# Shaping a nanobody against ribosomal protein S30

The starting design is a 116-residue nanobody with no well-defined position on its target, 30S ribosomal protein S30 from an unclassified gammaproteobacterium. Every complex here is a model, and every binding outcome is a prediction drawn from those models.

Target: MLIAIQSRGFSLTPALRAYVQNRLGFTLTRGADRVRRIDVRLSDVNGPRGGDDKRCLIVVKLQGLANVVIEDTQSDLYTAIDRAAARAGRTLKRRLTLLTTVRRSNSVPHVDQGAAGL

Starting nanobody: EVQLQASGGGLVQAGGSLRLSCAASRSLSSLPFVGWYRQAPGKQRELVASISFRGITGYPDSVKGRFAISRDNAENTVYLQMNSLKPEDTAVYYCNTFDFSGRQFWGQGTQVTVSS

Predicted starting complex, target first:
């Protein structure tokens, strides 16, 4: 799985790079064979507004499906990474589940409502 | 500089359990994460469990639900509890960490052999 990481406004330390790679490697394990590339952009938003100034943008490029795009902003960079990765994993799981459901609905489908997205 | 010492390997029958230990020479709270890797003969080393300094764990599907990683800060030790072991889990197991500058450190391996 190819993960490209960029930072703006601070140094991308090897420890931070390893953390991102570890979190994404496990969070996106479902459907990893359909993941062509993951782009991660980390930034320190230097504004006078609020205390949430660390941003994590994750773009998961999928084979045969629309990209998953997640953005999370927090006061702590590691929290932004954790939350963005978790949201990306839940979104990917939901899209793969929908793809499987569509492929099995060659018969008359039963509408399944109320399932929580993760 | 971080020194890691892995132990707890051995021979076990399929369906059995083992607990591996990785003792660190530095406080675990100062390490971004600790990971367990394994390498079978002729295969690439693969990550099988990790735990971050925030306590977040991760596992690949091949071991999820069977392996559990934990840490004991008082003992500066990370554990890998391996349950429902299969012959395909046979490998040399290594623990690994990074320091704050991103420098990687590996423990010596401990052999795990799972017989039918």
């Amino acid at each position: 799985m190819l993960i490209a990481i960029q930072s703006r406004g601070f140094s991308l330390t090897p420890a931070l790079r390893a953390y991102v790679q570890n979190r994404l490697g496990f969070t996106l394990t479902r459907g990893a064979d359909r993941v062509r590339r993951i782009d991660v952009r980390l930034s320190d938003v230097n504004g006078p507004r609020g205390g949430d100034d660390k941003r994590c943008l994750i773009v998961v490029k999928l084979q045969g499906l629309a990209n998953v795009v997640i953005e999370d902003t927090q006061s702590d960079l590691y929290t932004a990474i954790d939350r963005a990765a978790a949201r990306a994993g839940r979104t990917l799981k939901r899209r793969l589940t929908l793809l499987t459901t569509v492929r099995r609905s060659n018969s008359v489908p039963h509408v399944d409502q109320g399932a929580a997205g993760l | 500089e971080v020194q890691l010492q892995a132990s707890g390997g051995g021979l076990v029958q399929a369906g059995g359990s083992l607990r591996l230990s990785c003792a660190a020479s530095r406080s675990l709270s100062s390490l971004p994460f600790v990971g367990w890797y394994r390498q079978a003969p002729g295969k690439q080393r693969e990550l099988v469990a990790s735990i971050s300094f925030r306590g977040i764990t991760g596992y690949p599907d091949s071991v999820k639900g069977r392996f559990a990683i934990s840490r004991d800060n008082a003992e500066n030790t990370v554990y890998l509890q391996m349950n429902s072991l299969k012959p395909e889990d046979t490998a040399v197991y290594y623990c690994n960490t990074f320091d704050f500058s991103g420098r990687q450190f590996w423990g010596q391996g401990t052999q795990v052999t799972v017989s039918s």

Residues are numbered sequentially along each chain, without an antibody numbering scheme. Each design makes one or more swaps in the nanobody and is compared with the parent, the best design so far.

## Across the three CDR loops

How would you describe the impact of Phe98→Val on binding? This CDR3 residue has no reliable contacts in the unsettled starting model.

Result: Positive, most likely, and this design becomes the parent. Val98 packs against the target's Ala18. The smaller side chain may let the surfaces meet, though there is no dependable earlier pose to compare.

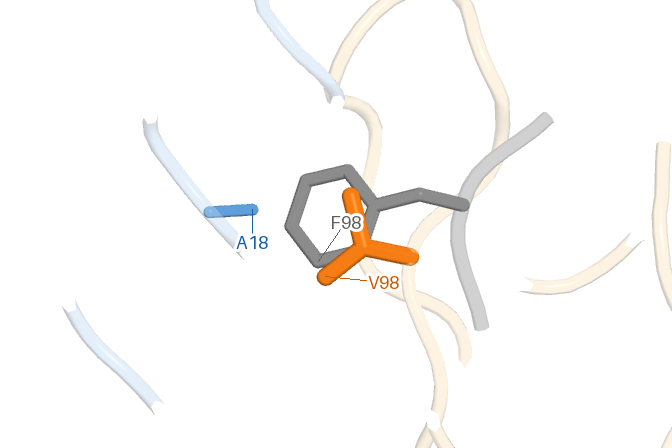
Phe98→Val beside the target's Ala18, with the old side chain gray, the new one orange and target residues blue. These views use one predicted model apiece and draw its polar contacts as dashes; the text counts only contacts that most of the models share.

What does Phe53→Tyr/Gly58→Ala/Gly102→Tyr do to binding? In CDR2, Phe53 rests on the target's Tyr19 and Tyr78, while Gly58 grazes its Phe26. Gly102, in CDR3, brushes the target's Pro14.

Result: Predicted binding becomes much weaker, and the parent stays. The nanobody no longer settles into a clear position. All three swaps add bulk, so crowding is plausible, but none can be blamed individually.

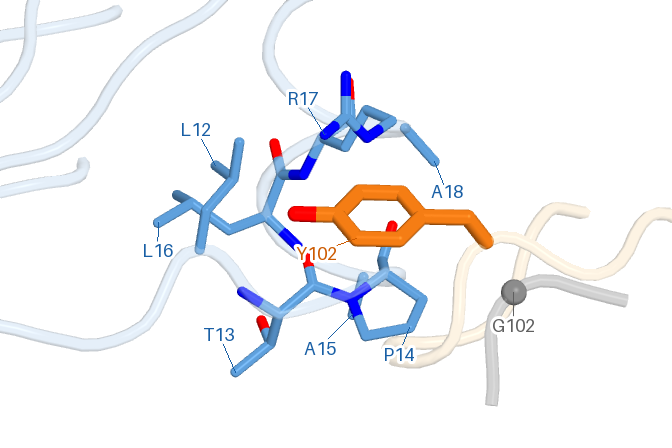
Gly102→Tyr, laid onto the parent's pose, with target residues Leu12 through Ala18.

Does Pro32→Leu undermine what the parent already does well? This CDR1 proline only skims the target's Ala15 and Tyr19.

Result: No, it builds on it with a large predicted gain, and Leu32 is carried forward. Leucine packs against both residues and reaches the target's Tyr78, probably filling hydrophobic space that proline leaves open. The nanobody's Ser52 also gains a hydrogen bond to Tyr19, although Val98 loses its packing on Ala18.

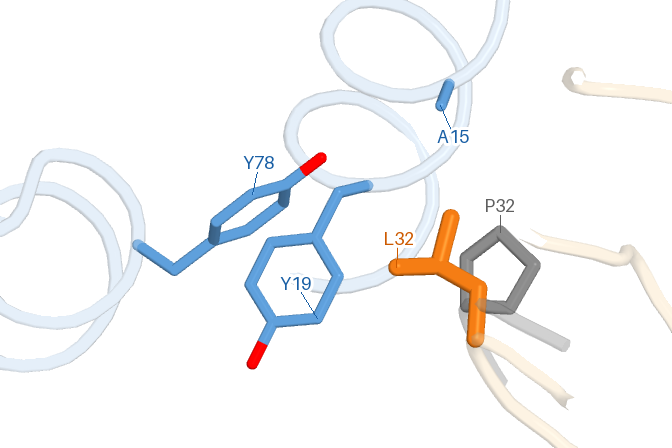
Pro32→Leu with the target's Ala15, Tyr19 and Tyr78.

## CDR2 and the target's aromatic residues

How does Tyr59→Met affect binding? Tyr59 lies in CDR2 and makes only glancing contact with the target's Phe26.

Result: Negligibly, most likely, so the parent keeps Tyr59. Methionine touches Phe26 just as lightly, suggesting that the ring contributes little.

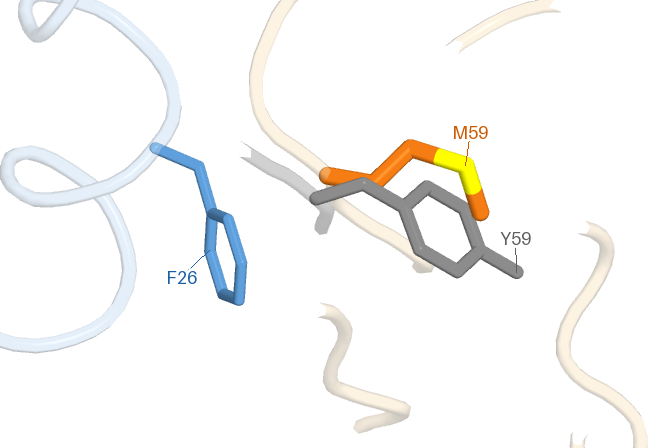
Tyr59→Met near the target's Phe26.

What consequence does Phe53→Ile have? The parent's phenyl ring lies against the target's Tyr19 and Tyr78.

Result: Binding is predicted to become far weaker, and Phe53 stays. Isoleucine holds no consistent contact with the target. It is hydrophobic too, but its shorter, branched shape probably cannot span the two tyrosines.

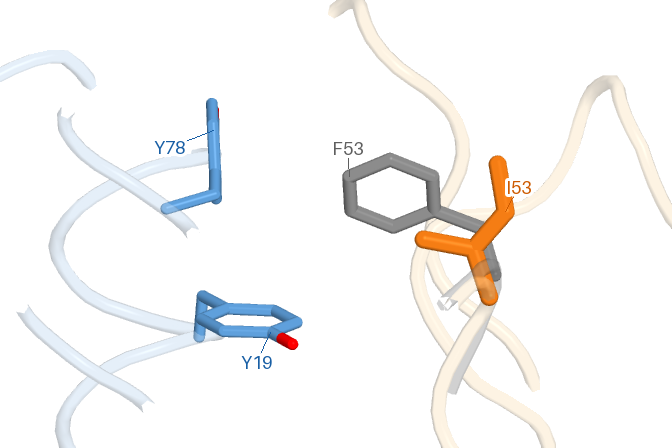
Phe53→Ile with the target's Tyr19 and Tyr78.

Does Phe53→Leu compromise the parent's fit? The same ring, packed on Tyr19 and Tyr78, gives way to a side chain that branches farther from the backbone.

Result: Yes, severely in the model, and the swap is dropped. Leucine also finds no stable contact. The nanobody further loses Ser52's hydrogen bond to Tyr19, Arg54's packing on Tyr78 and Asp61's salt bridge to the target's Arg30. Both aliphatic replacements point to a need for a broad, flat ring.

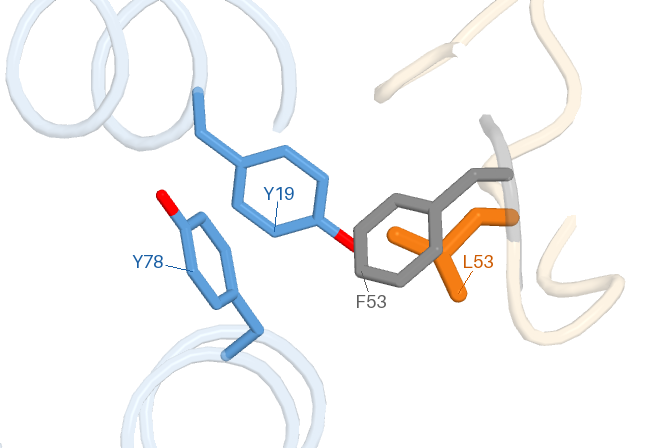
Phe53→Leu with the target's Tyr19 and Tyr78.

What is the impact of Tyr59→Val? A compact side chain replaces the tyrosine that brushes the target's Phe26.

Result: Little or none is expected, and the parent is retained. Valine keeps the same faint contact, so side-chain size seems unimportant here.

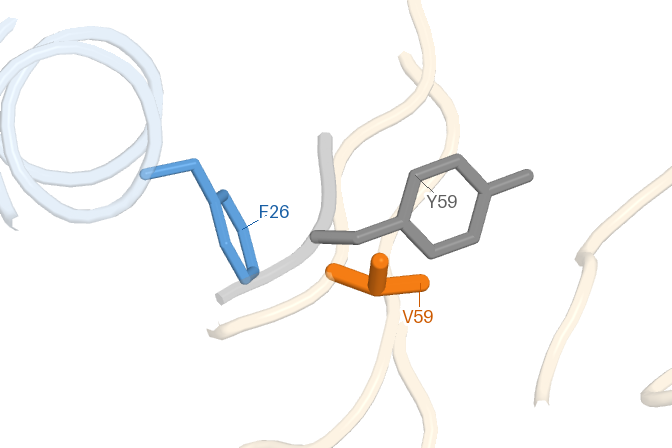
Tyr59→Val near the target's Phe26.

What happens to binding with Ser50→Glu? This CDR2 serine hydrogen-bonds to the target's Asn22 and sits against its Phe26.

Result: Computed binding weakens sharply, so Ser50 remains. The model loses any dependable pose. Glutamate is longer and charged, and probably fits poorly in a snug space beside an aromatic ring.

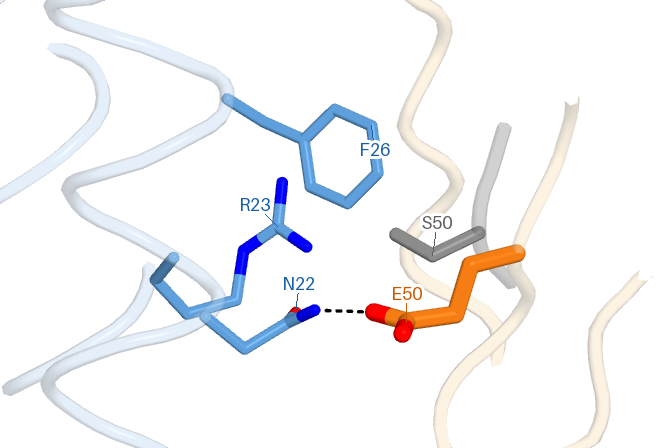
Ser50→Glu with the target's Asn22, Arg23 and Phe26.

Does Tyr59→Phe undercut the parent? It removes just the hydroxyl from the residue skimming the target's Phe26.

Result: No, it keeps pace in the prediction, without displacing the parent. The contact stays marginal. With methionine, valine and phenylalanine all tolerated, position 59 appears peripheral.

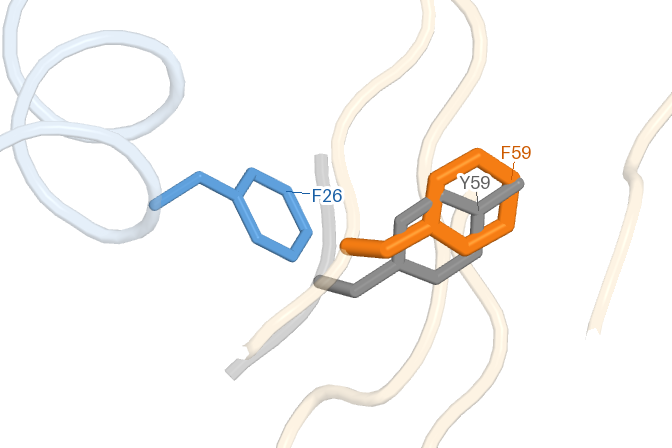
Tyr59→Phe near the target's Phe26.

## The target's surface around Tyr78 and Asp82

How would you describe the effect of Arg54→Tyr? This CDR2 arginine packs on the target's Tyr78 and Thr79, hydrogen-bonds to Thr79 and forms a salt bridge with Asp82.

Result: Strongly negative, most likely, and Arg54 stays. Tyrosine packs on the target's Tyr78 and Asp76 and hydrogen-bonds to Asp76, but the links to Thr79 and Asp82 vanish. Neighboring Phe53 also loses its packing on Tyr19. A neutral ring seems a poor substitute for a flexible, charged side chain on this acidic patch.

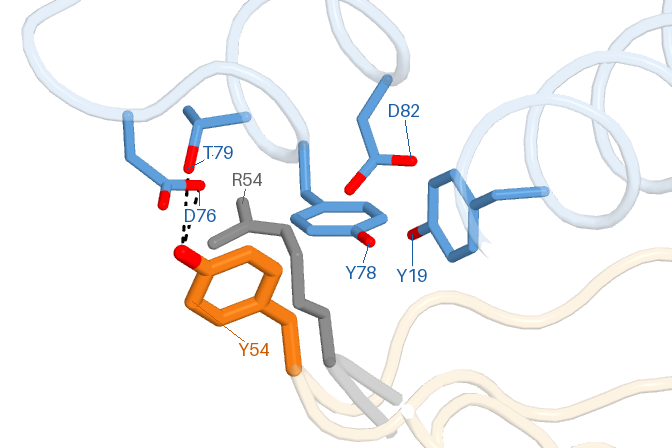
Arg54→Tyr with the target's Tyr19, Asp76, Tyr78, Thr79 and Asp82.

What does Arg54→Leu mean for binding? It puts a purely hydrophobic residue where arginine engages Tyr78, Thr79 and Asp82.

Result: Binding is expected to become weaker, and the parent is unchanged. Leucine retains only the packing on Tyr78. It apparently mimics arginine's hydrocarbon stem while offering nothing for the polar partners.

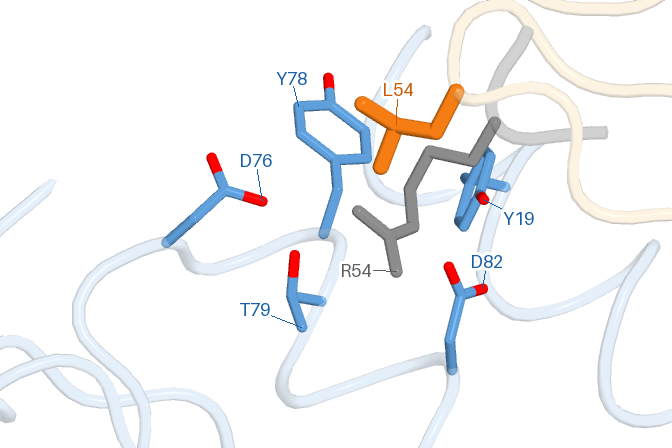
Arg54→Leu with the target's Tyr19, Asp76, Tyr78, Thr79 and Asp82.

## Along the target helix from Pro14 to Phe26

Does Leu32→Val/Gly58→Asp/Ser101→Lys undermine the parent's strengths? Leu32 packs on the target's Ala15, Tyr19 and Tyr78. Gly58 has a faint contact with Phe26, as does CDR3's Ser101 with Pro14.

Result: No, the model indicates that it builds on them, and all three swaps pass into the new parent. Val32 keeps Ala15 and Tyr19 but gives up Tyr78. Asp58 forms a salt bridge with the target's Arg23 and packs on Phe26, while Lys101 still only brushes Pro14.

Elsewhere in the nanobody, Arg54 gains packing on Tyr19 and a salt bridge to Asp76, and Phe100 settles on Ala15. Phe33 loses its packing on Tyr19, and Arg54 its packing on Thr79. The new charge pairs could explain the gain, but this design cannot separate the three swaps.

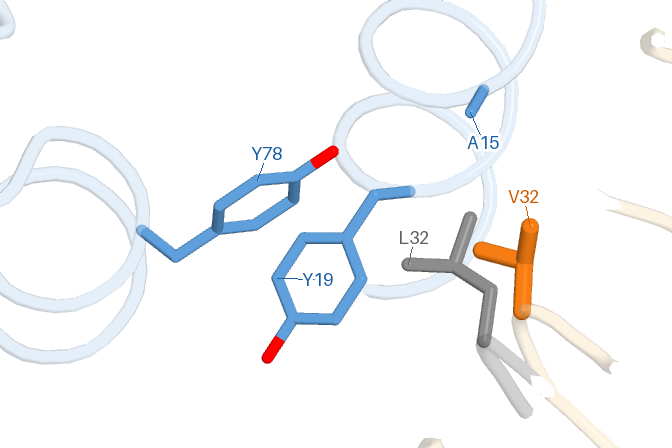
Leu32→Val with the target's Ala15, Tyr19 and Tyr78.

What impact does Asp58→Tyr have? The aspartate pairs with the target's Arg23 and lies against Phe26.

Result: A heavily negative one, most likely, so Asp58 is kept. Tyrosine packs on both residues and hydrogen-bonds to Arg23, but cannot form the salt bridge. The nanobody also loses Ser52's hydrogen bond to Tyr19 and Ile56's packing on Arg23. Missing charge and added bulk may both contribute.

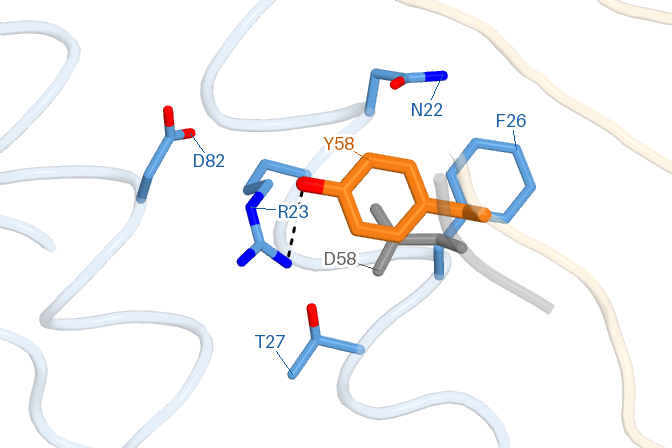
Asp58→Tyr with target residues including Asn22, Arg23 and Phe26.

## CDR2 between Tyr19 and its neighbors on the target

What consequence does Arg54→Lys have for binding? In this parent, Arg54 packs on the target's Tyr19 and Tyr78, hydrogen-bonds to Thr79 and forms salt bridges with Asp76 and Asp82.

Result: Predicted binding becomes much weaker, and arginine stays. Lysine keeps only the bond to Thr79. The Ser52 hydrogen bond to Tyr19 and Phe100's packing on Ala15 disappear too. Positive charge alone seems insufficient: arginine's flat guanidinium group can serve several partners at once.

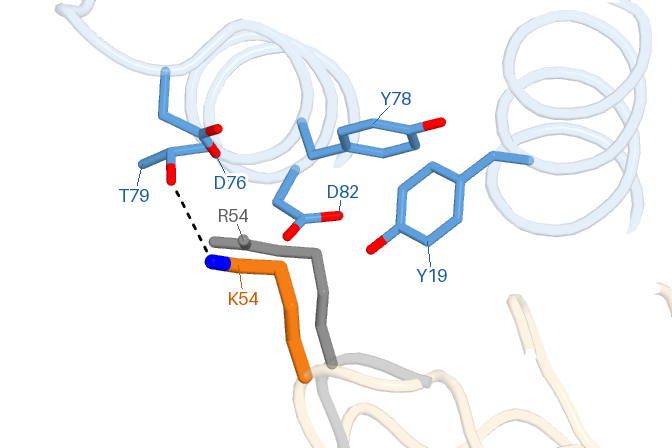
Arg54→Lys with the target's Tyr19, Asp76, Tyr78, Thr79 and Asp82.

Does Arg54→Leu erode what this parent does well? The swap now replaces an arginine that touches both target tyrosines, both aspartates and Thr79.

Result: Yes, the predicted loss is large, and the parent stands. No convincing pose remains. The penalty is greater than in the earlier parent, perhaps because more of the interface now depends on Arg54.

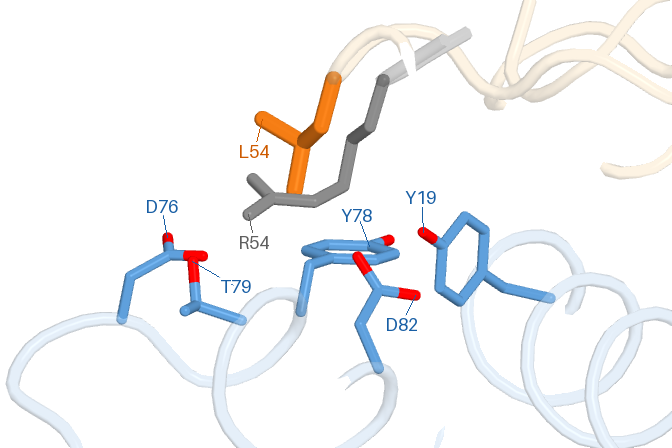
Arg54→Leu with the target's Tyr19, Asp76, Tyr78, Thr79 and Asp82.

How would you describe the impact of Ser50→Ala/Ser52→Thr/Val98→Thr? Ser50 hydrogen-bonds to the target's Asn22 and packs on Phe26. Ser52 both bonds to and packs on Tyr19, and Val98 is back against Ala18 in this parent.

Result: Very negative, most likely, and none of the swaps is kept. Ala50 and Thr52 preserve the packing but lose the hydrogen bonds, while Thr98 only grazes Ala18. Arg54's packing shifts from Tyr19 to Thr79. The missing bonds are a plausible cause, though each swap's share is unknown.

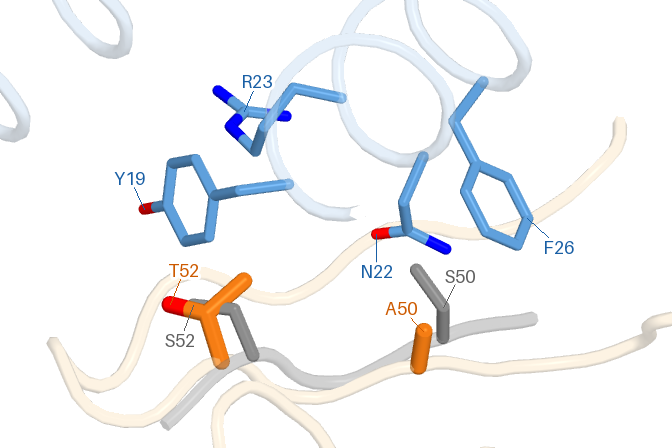
Ser50→Ala and Ser52→Thr with the target's Tyr19, Asn22, Arg23 and Phe26.

## What this target wants

The best design carries Pro32→Val/Gly58→Asp/Phe98→Val/Ser101→Lys. It has a well-defined modeled interface and is predicted to bind far better than the start.

Best design: EVQLQASGGGLVQAGGSLRLSCAASRSLSSLVFVGWYRQAPGKQRELVASISFRGITDYPDSVKGRFAISRDNAENTVYLQMNSLKPEDTAVYYCNTVDFKGRQFWGQGTQVTVSS

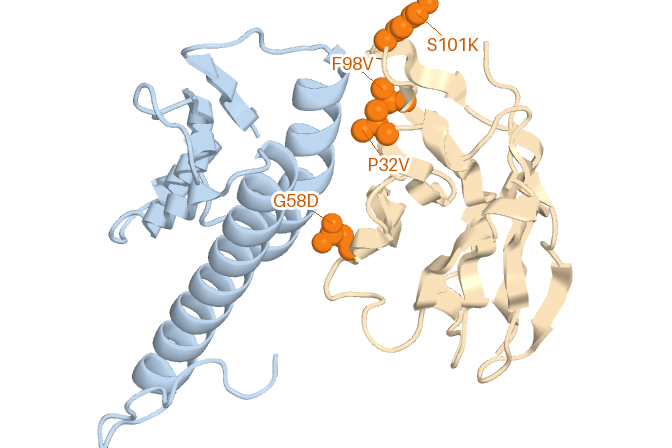
The whole complex, with the target pale blue, the nanobody pale orange and side chains that differ from the start as orange spheres.

The predictions favor a binder that grips this mostly helical surface through CDR2. They call for phenylalanine at 53 against the target's Tyr19 and Tyr78, arginine at 54 reaching Asp76, Thr79 and Asp82, and aspartate at 58 opposite Arg23. Small serines at 50 and 52 supply hydrogen bonds to Asn22 and Tyr19, though Ser52 is never tested alone.

Around that core, the models favor modest hydrophobic side chains: valine or leucine at 32 against Ala15 and Tyr19, and valine at 98 against Ala18. The nanobody's Phe33, Ile56 and Phe100 add packing. From the framework, Leu47 and Pro60 lie against the target's Phe26, and Asp61 pairs with its Arg30, although the nanobody's Lys64 puts a like charge nearby. Position 59 tolerates every replacement tried.

The predictions argue against aliphatic side chains at 53, glutamate at 50, tyrosine at 58, and replacing Arg54, even with lysine.